Binding a minibinder to the AbiEii toxin

A phenylalanine lies on a strand of the target, offering a flat aromatic face within reach of an arginine-bearing loop. The target is the nucleotidyl transferase AbiEii toxin of a type IV toxin-antitoxin system, and the binder has 90 residues. All structures and binding changes here are computed, and none is measured in the laboratory.

Target sequence: MINSEFVSILKLLNERLESRDINWAITGSTNFALQGLAYEPNDIDIQTNQKGAYEIESLFKVYIRRPVSYSSNGSIRSHFGEMVINGVTVEIIGDIEKLVDGEWEKAPNLNEIIELINVVNLKLPVLSLEYEIEAYRKLGREDKAELLFKHLRNMDN

Starting binder: QSSSSSSEEEDEEYDEELRAVSRELSRRVAEAVARSGDREGAAELQAMMAEVLRDVAEGRDPDEIKEKIRAVNMRLFEFEGPGEPPRWFQ

Computed backbone of the complex, before any changes:
Amino acid sequence: MINSEFVSILKLLNERLESRDINWAITGSTNFALQGLAYEPNDIDIQTNQKGAYEIESLFKVYIRRPVSYSSNGSIRSHFGEMVINGVTVEIIGDIEKLVDGEWEKAPNLNEIIELINVVNLKLPVLSLEYEIEAYRKLGREDKAELLFKHLRNMDN
Amino acid sequence: QSSSSSSEEEDEEYDEELRAVSRELSRRVAEAVARSGDREGAAELQAMMAEVLRDVAEGRDPDEIKEKIRAVNMRLFEFEGPGEPPRWFQ
């Protein structure tokens, strides 16, 4: 599912962020692929908090394509930056908030939604699929939520 | 003492990372320059990139090279202008 290029980038991320006081997790299509969905992700997405976003920017400063700053598209807002590692875009998303029924929802407590999974002898922090499903539903992306939900039910079998 | 020899191994490892980063950044600069009609901005960016490549080849101080790489990245971001908005959950 995930090619060796992505694995080496995830290893680099894990090596530099491990042992630091940074809460972070893999999210988005890379997370889905790591958890067994038939995806070939085009980029890597990382969720963290505000402090973590700027610390990651510093630790990976040679790779930064887009500096971390507070950004919004009207329905999602976060501290947001981008880096490019070996030709792969890695998004940094700190304290993500979503507009739900006209109100901005507080950023999640990462400690409550992070799971550790084993991938090629790496312990990687990922967001739980349950959280990802609920996040898509809150954004009105029922198609994505249903896809993940069906996968999650199949894992139970 | 034998413990001092390990710093030379770290120097060789940084060389490989900086070389790889510099090659990738050089490719991105070339692509941006090829798409742009801003001749003066392109020349400045190319000169900055050339300095990084020379410093890496000469084995100069890695911390100075990293700051120059950061400077190229920031100038490249300005040169390309505002891109698409962030595409969270896409």
């Amino acid at each position: 599912m995930i090619n060796s290029e992505f694995v080496s980038i995830l290893k680099l991320l894990n090596e530099r962020l491990e042992s630091r006081d940074i809460n972070w997790a893999i999210t988005g299509s890379t997370n889905f692929a790591l958890q067994g969905l038939a995806y070939e992700p085009n980029d890597i997405d990382i969720q963290t908090n505000q402090k973590g976003a700027y610390e990651i920017e510093s630790l990976f400063k040679v790779y930064i394509r887009r500096p971390v700053s507070y950004s919004s598209n009207g329905s999602i807002r976060s501290h947001f930056g981008e880096m490019v590692i070996n030709g792969v875009t890695v998004e940094i998303i700190g304290d993500i908030e979503k507009l739900v029924d006209g109100e901005w929802e507080k950023a999640p407590n990462l400690n409550e939604i992070i799971e550790l999974i084993n991938v090629v002898n790496l312990k990687l922090p990922v967001l739980s699929l349950e959280y990802e499903i609920e996040a898509y539903r809150k954004l009105g992306r029922e198609d994505k939520a249903e896809l993940l939900f069906k996968h999650l039910r199949n894992m139970d079998n | 003492q034998s413990s001092s020899s390990s710093s030379e191994e770290e120097d060789e490892e940084y060389d490989e990372e900086l070389r790889a980063v510099s090659r990738e950044l050089s490719r991105r600069v070339a692509e941006a320059v090829a798409r742009s009609g801003d001749r003066e901005g392109a020349a400045e960016l190319q000169a900055m990139m050339a300095e990084v490549l020379r410093d890496v080849a000469e084995g100069r101080d890695p911390d100075e090279i990293k700051e120059k790489i950061r400077a190229v990245n920031m100038r490249l971001f300005e040169f390309e202008g505002p891109g698409e908005p962030p595409r969270w959950f896409q």

The binder's first and third helices lie against the target stretch from K61 to P67, while its terminal loop crosses that phenylalanine, F80. Each candidate carries substitutions in the binder and is compared with the parent sequence, the best design so far.

The first candidate, P86S, replaces a loop proline that rests on target R66 and F80. Predicted affinity decreases sharply. No reliable complex emerges, perhaps because serine is too small and polar to cover this surface.

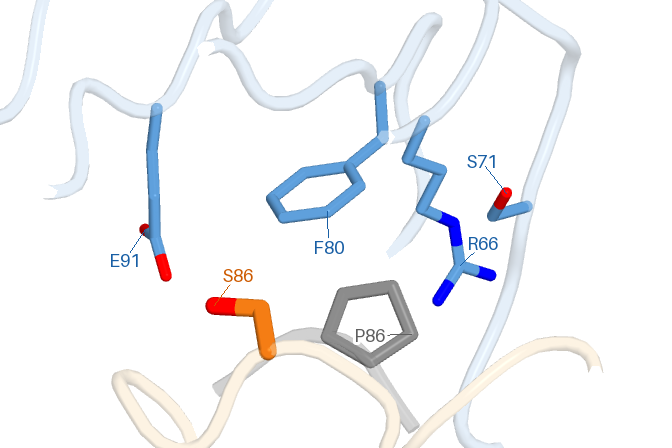
P86S overlaid on the parent pose near target R66, S71, F80 and E91, with the old side chain gray, the new one orange and target residues blue. These views use one predicted model apiece and draw its polar contacts as dashes; the text counts only contacts that most of the models share.

F77L changes a third-helix ring that lies against target R66 and P67. Again there is a large decrease in predicted affinity, and the binder cannot be placed with confidence. Leucine is hydrophobic but probably lacks the flat face that suits arginine and proline.

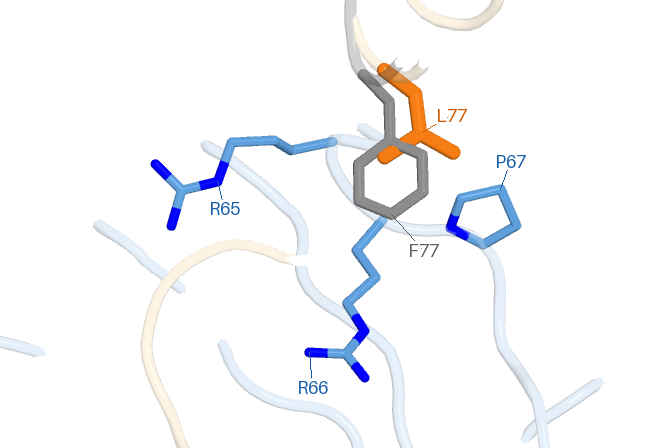
F77L beside target R65, R66 and P67.

F89Y adds a hydroxyl to a loop residue that touches target I96, K98, A135, Y136 and L139. Predicted affinity increases, and this becomes the parent sequence. The tyrosine keeps most of that packing, reaches target I76 and hydrogen bonds to Q47, while its backbone exchanges Y136 for R141 as a partner. A hydrophobic pocket with a polar edge plausibly suits tyrosine.

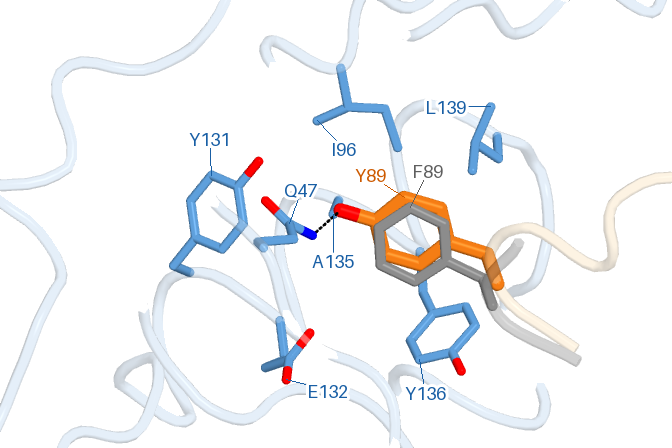
F89Y among target Q47, I96, A135, Y136 and L139.

P82A/R87L alters two loop residues with only glancing contacts, the proline with target R66 and the arginine with F80 and E91. Predicted affinity decreases steeply. The leucine settles against target N73, while binder W88 loses target S71, S72 and N73. The loop seems to rearrange, but neither substitution can be blamed alone.

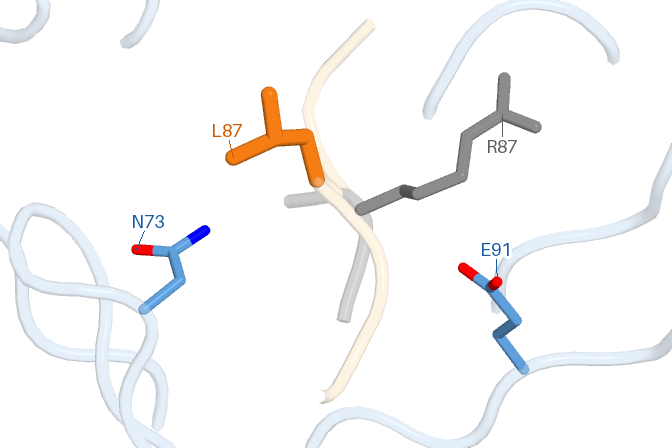
R87L with target N73 and E91.

In the third helix, binder I69 touches target V62, and binder N73 lies against I64 and hydrogen bonds to the backbone of both. With I69F/N73F, predicted affinity decreases greatly and no dependable pose remains. Added bulk, lost hydrogen bonds or both could be responsible.

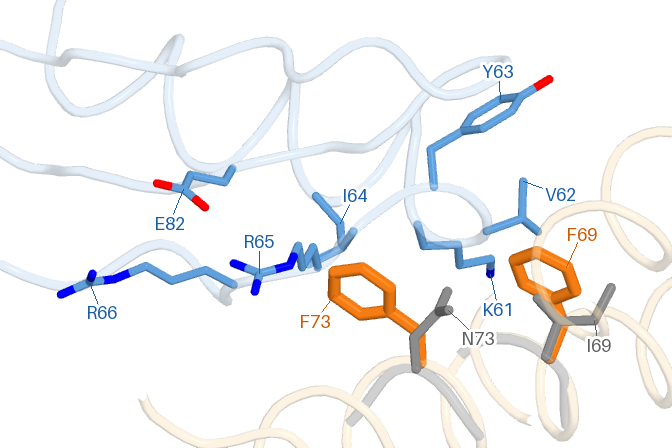
I69F/N73F overlaid on the parent pose along target K61 to R66.

F77Y returns to the ring on target R66 and P67. The result is an increase in predicted affinity, and the substitution joins F89Y in the parent sequence. The tyrosine touches the same residues, so the contacts do not explain the gain, although the aromatic face that leucine lacks is preserved.

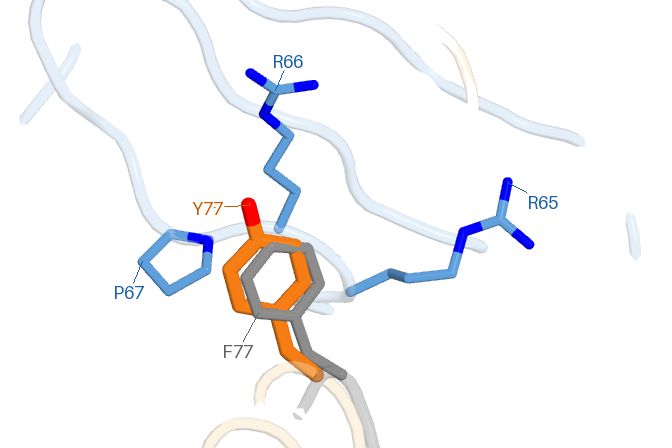
F77Y next to target R65, R66 and P67.

K66F puts a ring in place of a lysine that leans on target V62. Predicted affinity decreases. The phenylalanine meets target K61 instead, and binder R70 gains a salt bridge to E57, but binder E17 loses its bonds to R16 and Y63, and binder V21 leaves Y63. The losses along the first helix apparently outweigh the gains.

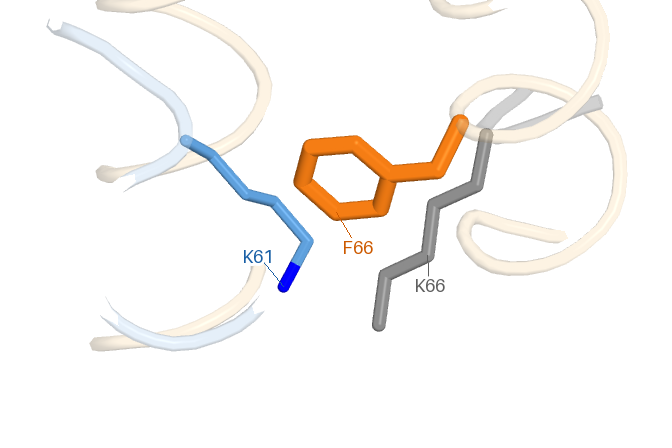
K66F by target K61, with the old binder laid onto the new pose.

W88P removes a tryptophan that spreads over target S71 to N73, I76 to S78, F80, I93 and I96, and hydrogen bonds to S78. This candidate also decreases predicted affinity. Proline reaches only the isoleucines, and binder Y89 loses its bond to R141 while gaining one to E132. The small ring probably leaves too much surface uncovered.

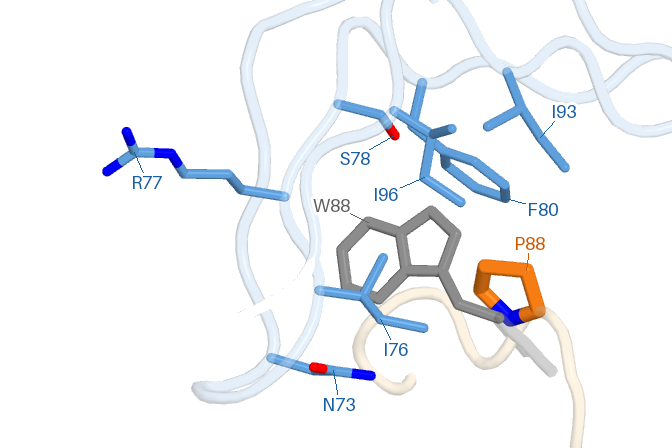
W88P near target N73, I76, R77, S78, F80, I93 and I96.

E67Q neutralizes a glutamate that forms a salt bridge with target K61. A large decrease in predicted affinity follows. Glutamine only grazes the lysine, and binder N73 slips off target I64. Since the two side chains are nearly the same size, charge is the likely difference.

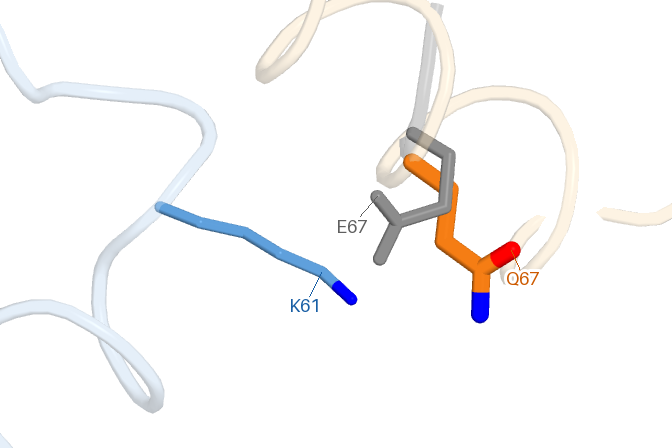
E67Q opposite target K61.

P85S/P86S replaces adjacent prolines, the first without a lasting target contact and the second on target R66 and F80. Predicted affinity decreases heavily, with no trustworthy pose. P86S alone has a similar effect, so little can be learned about position 85.

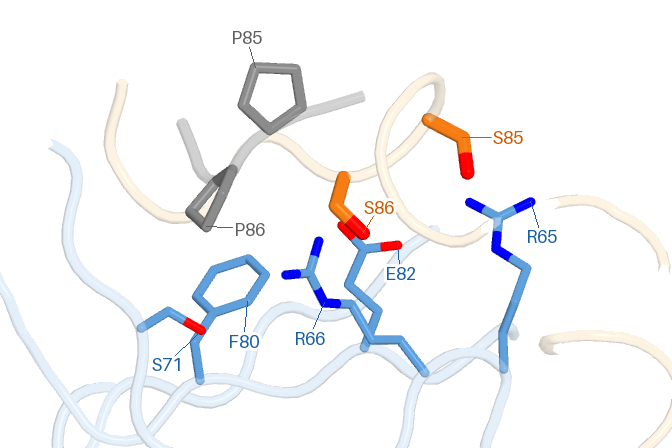
P85S/P86S overlaid on the parent pose near target R65, R66, S71, F80 and E82.

N73M changes only the binder asparagine that bonds to the backbone of target V62 and I64. The decrease in predicted affinity is large, and the pose is again unresolved. Methionine, like phenylalanine, cannot replace the amide's hydrogen bonds, which could account for both results at this position.

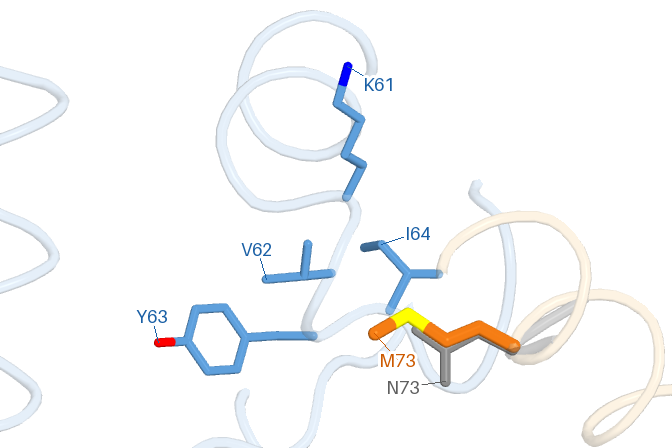
N73M overlaid on the parent pose by target K61, V62, Y63 and I64.

R28Q/P86Y changes a first-helix arginine lying against the like-charged target R65, together with the proline on target R66 and F80. Predicted affinity increases, and both substitutions enter the parent sequence. The pose shifts. Binder Q28 and N73 now hydrogen bond to target R65. Binder Y86 lies against target N73, I76, R77, S78 and F80 and hydrogen bonds to S71, S78 and, through its own backbone, E91. It thus occupies much of the surface formerly under binder W88. Relief of repulsion and the larger ring may both help, but their shares cannot be separated.

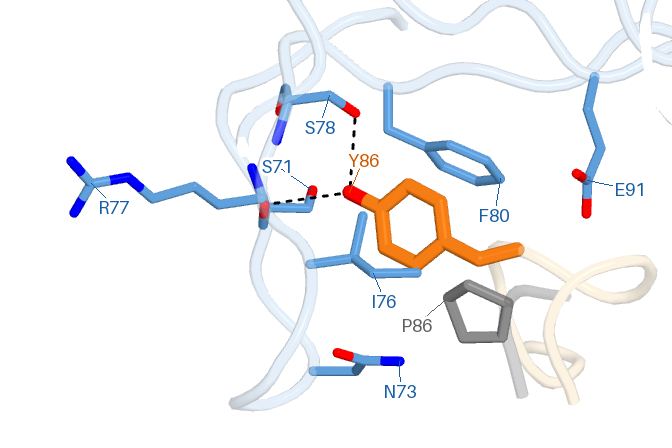
P86Y among target S71, N73, I76, R77, S78, F80 and E91, with the old binder laid onto the new pose.

In the shifted pose, binder E24 touches target N86 and hydrogen bonds to the backbone of G87. E24Q leaves predicted affinity essentially unchanged, and the parent sequence stands. Glutamine keeps the N86 contact but loses the bond, suggesting that neither that bond nor the charge matters much.

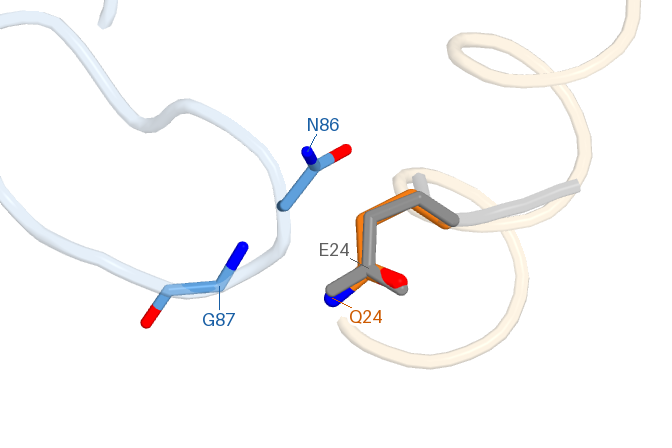
E24Q beside target N86 and G87.

Y86S trims the tyrosine that covers target I76 to S78 and F80. Predicted affinity decreases. Serine merely brushes target E91, binder P85 leaves F80, and binder W88 loses D45 and Y136. A hydroxyl alone seems insufficient, since serine here fares worse than either proline or tyrosine.

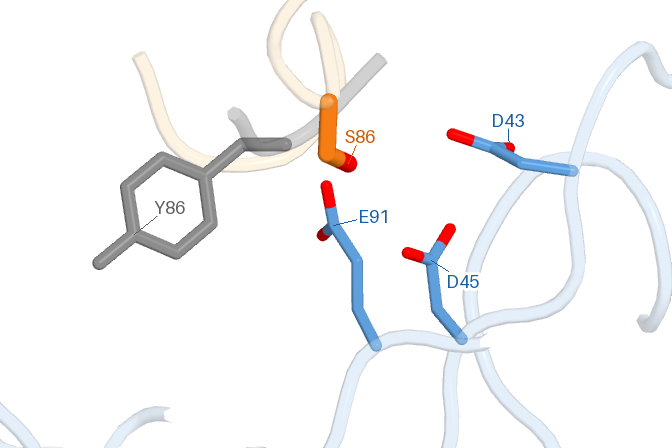
Y86S near target D43, D45 and E91, with the old binder laid onto the new pose.

W88P comes next in the current parent sequence, where the tryptophan contacts target T27, G28, D45 and I93 and its backbone bonds to Y136. Once more, predicted affinity decreases. Proline touches only target I76, and the binder also loses the hydrogen bond from its Y77 to target R66. In both poses, lost coverage is a plausible cause, as is proline's constraint on the backbone.

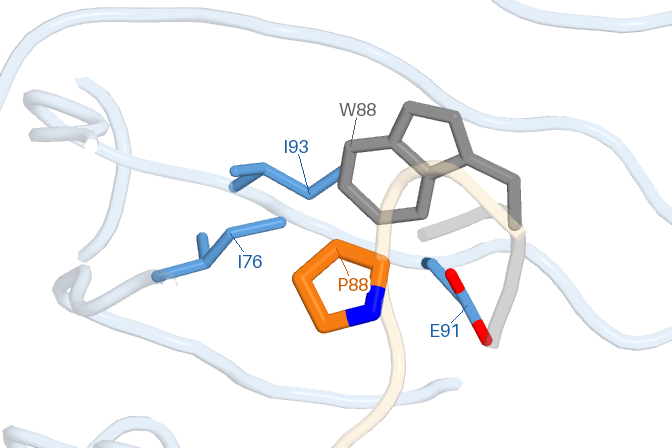
W88P near target I76, E91 and I93, with the old binder laid onto the new pose.

E24R/E67T replaces the glutamate by target N86 and G87 and the one paired with target K61. Predicted affinity decreases drastically, and no convincing complex forms. The earlier E67Q result makes the lost salt bridge a reasonable suspect, though the arginine may contribute.

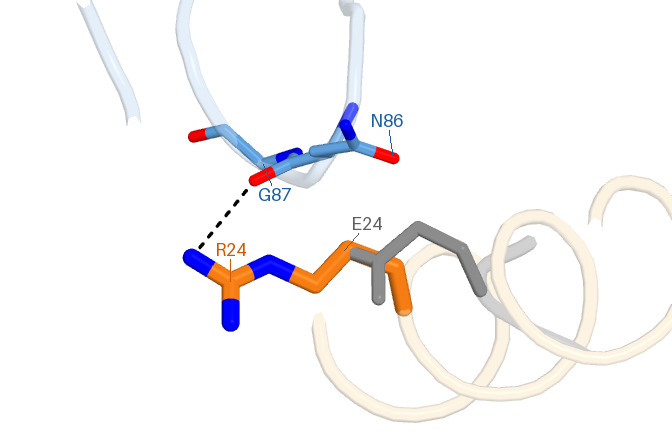
E24R with target N86 and G87.

The best design carries R28Q/F77Y/P86Y/F89Y. Its interface is confidently modelled, and its predicted affinity is far higher than that of the starting binder.

Final binder: QSSSSSSEEEDEEYDEELRAVSRELSRQVAEAVARSGDREGAAELQAMMAEVLRDVAEGRDPDEIKEKIRAVNMRLYEFEGPGEPYRWYQ

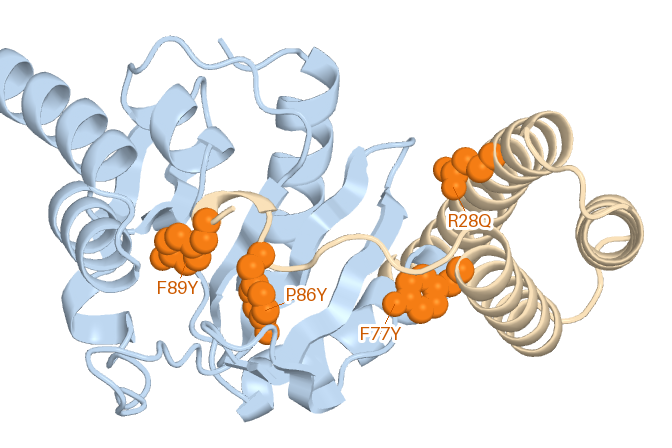
The final complex, with the target pale blue, the binder pale orange and the substituted side chains as orange spheres.

Against this target, the predictions favor large aromatic residues in the binder's terminal loop: tyrosine at 86 against target S78 and F80, tryptophan at 88 by T27, D45 and I93, and tyrosine at 89 against I96, Y136 and L139. Between them, binder R87 forms salt bridges with target D43, E82 and E91, although it is never varied alone.

On the helices, the predictions favor an acid at binder position 67 for target K61, asparagine at 73 for the backbone of V62, and an aromatic ring, preferably tyrosine, at 77 for R66. The best design meets target R65 with neutral Q28 and acidic E80, while binder position 24 accepts glutamate or glutamine. The changes to avoid, by these predictions, are serine at 86, proline at 88, leucine at 77, phenylalanine at 66, a hydrophobic side chain at 73 and loss of the charge at 67.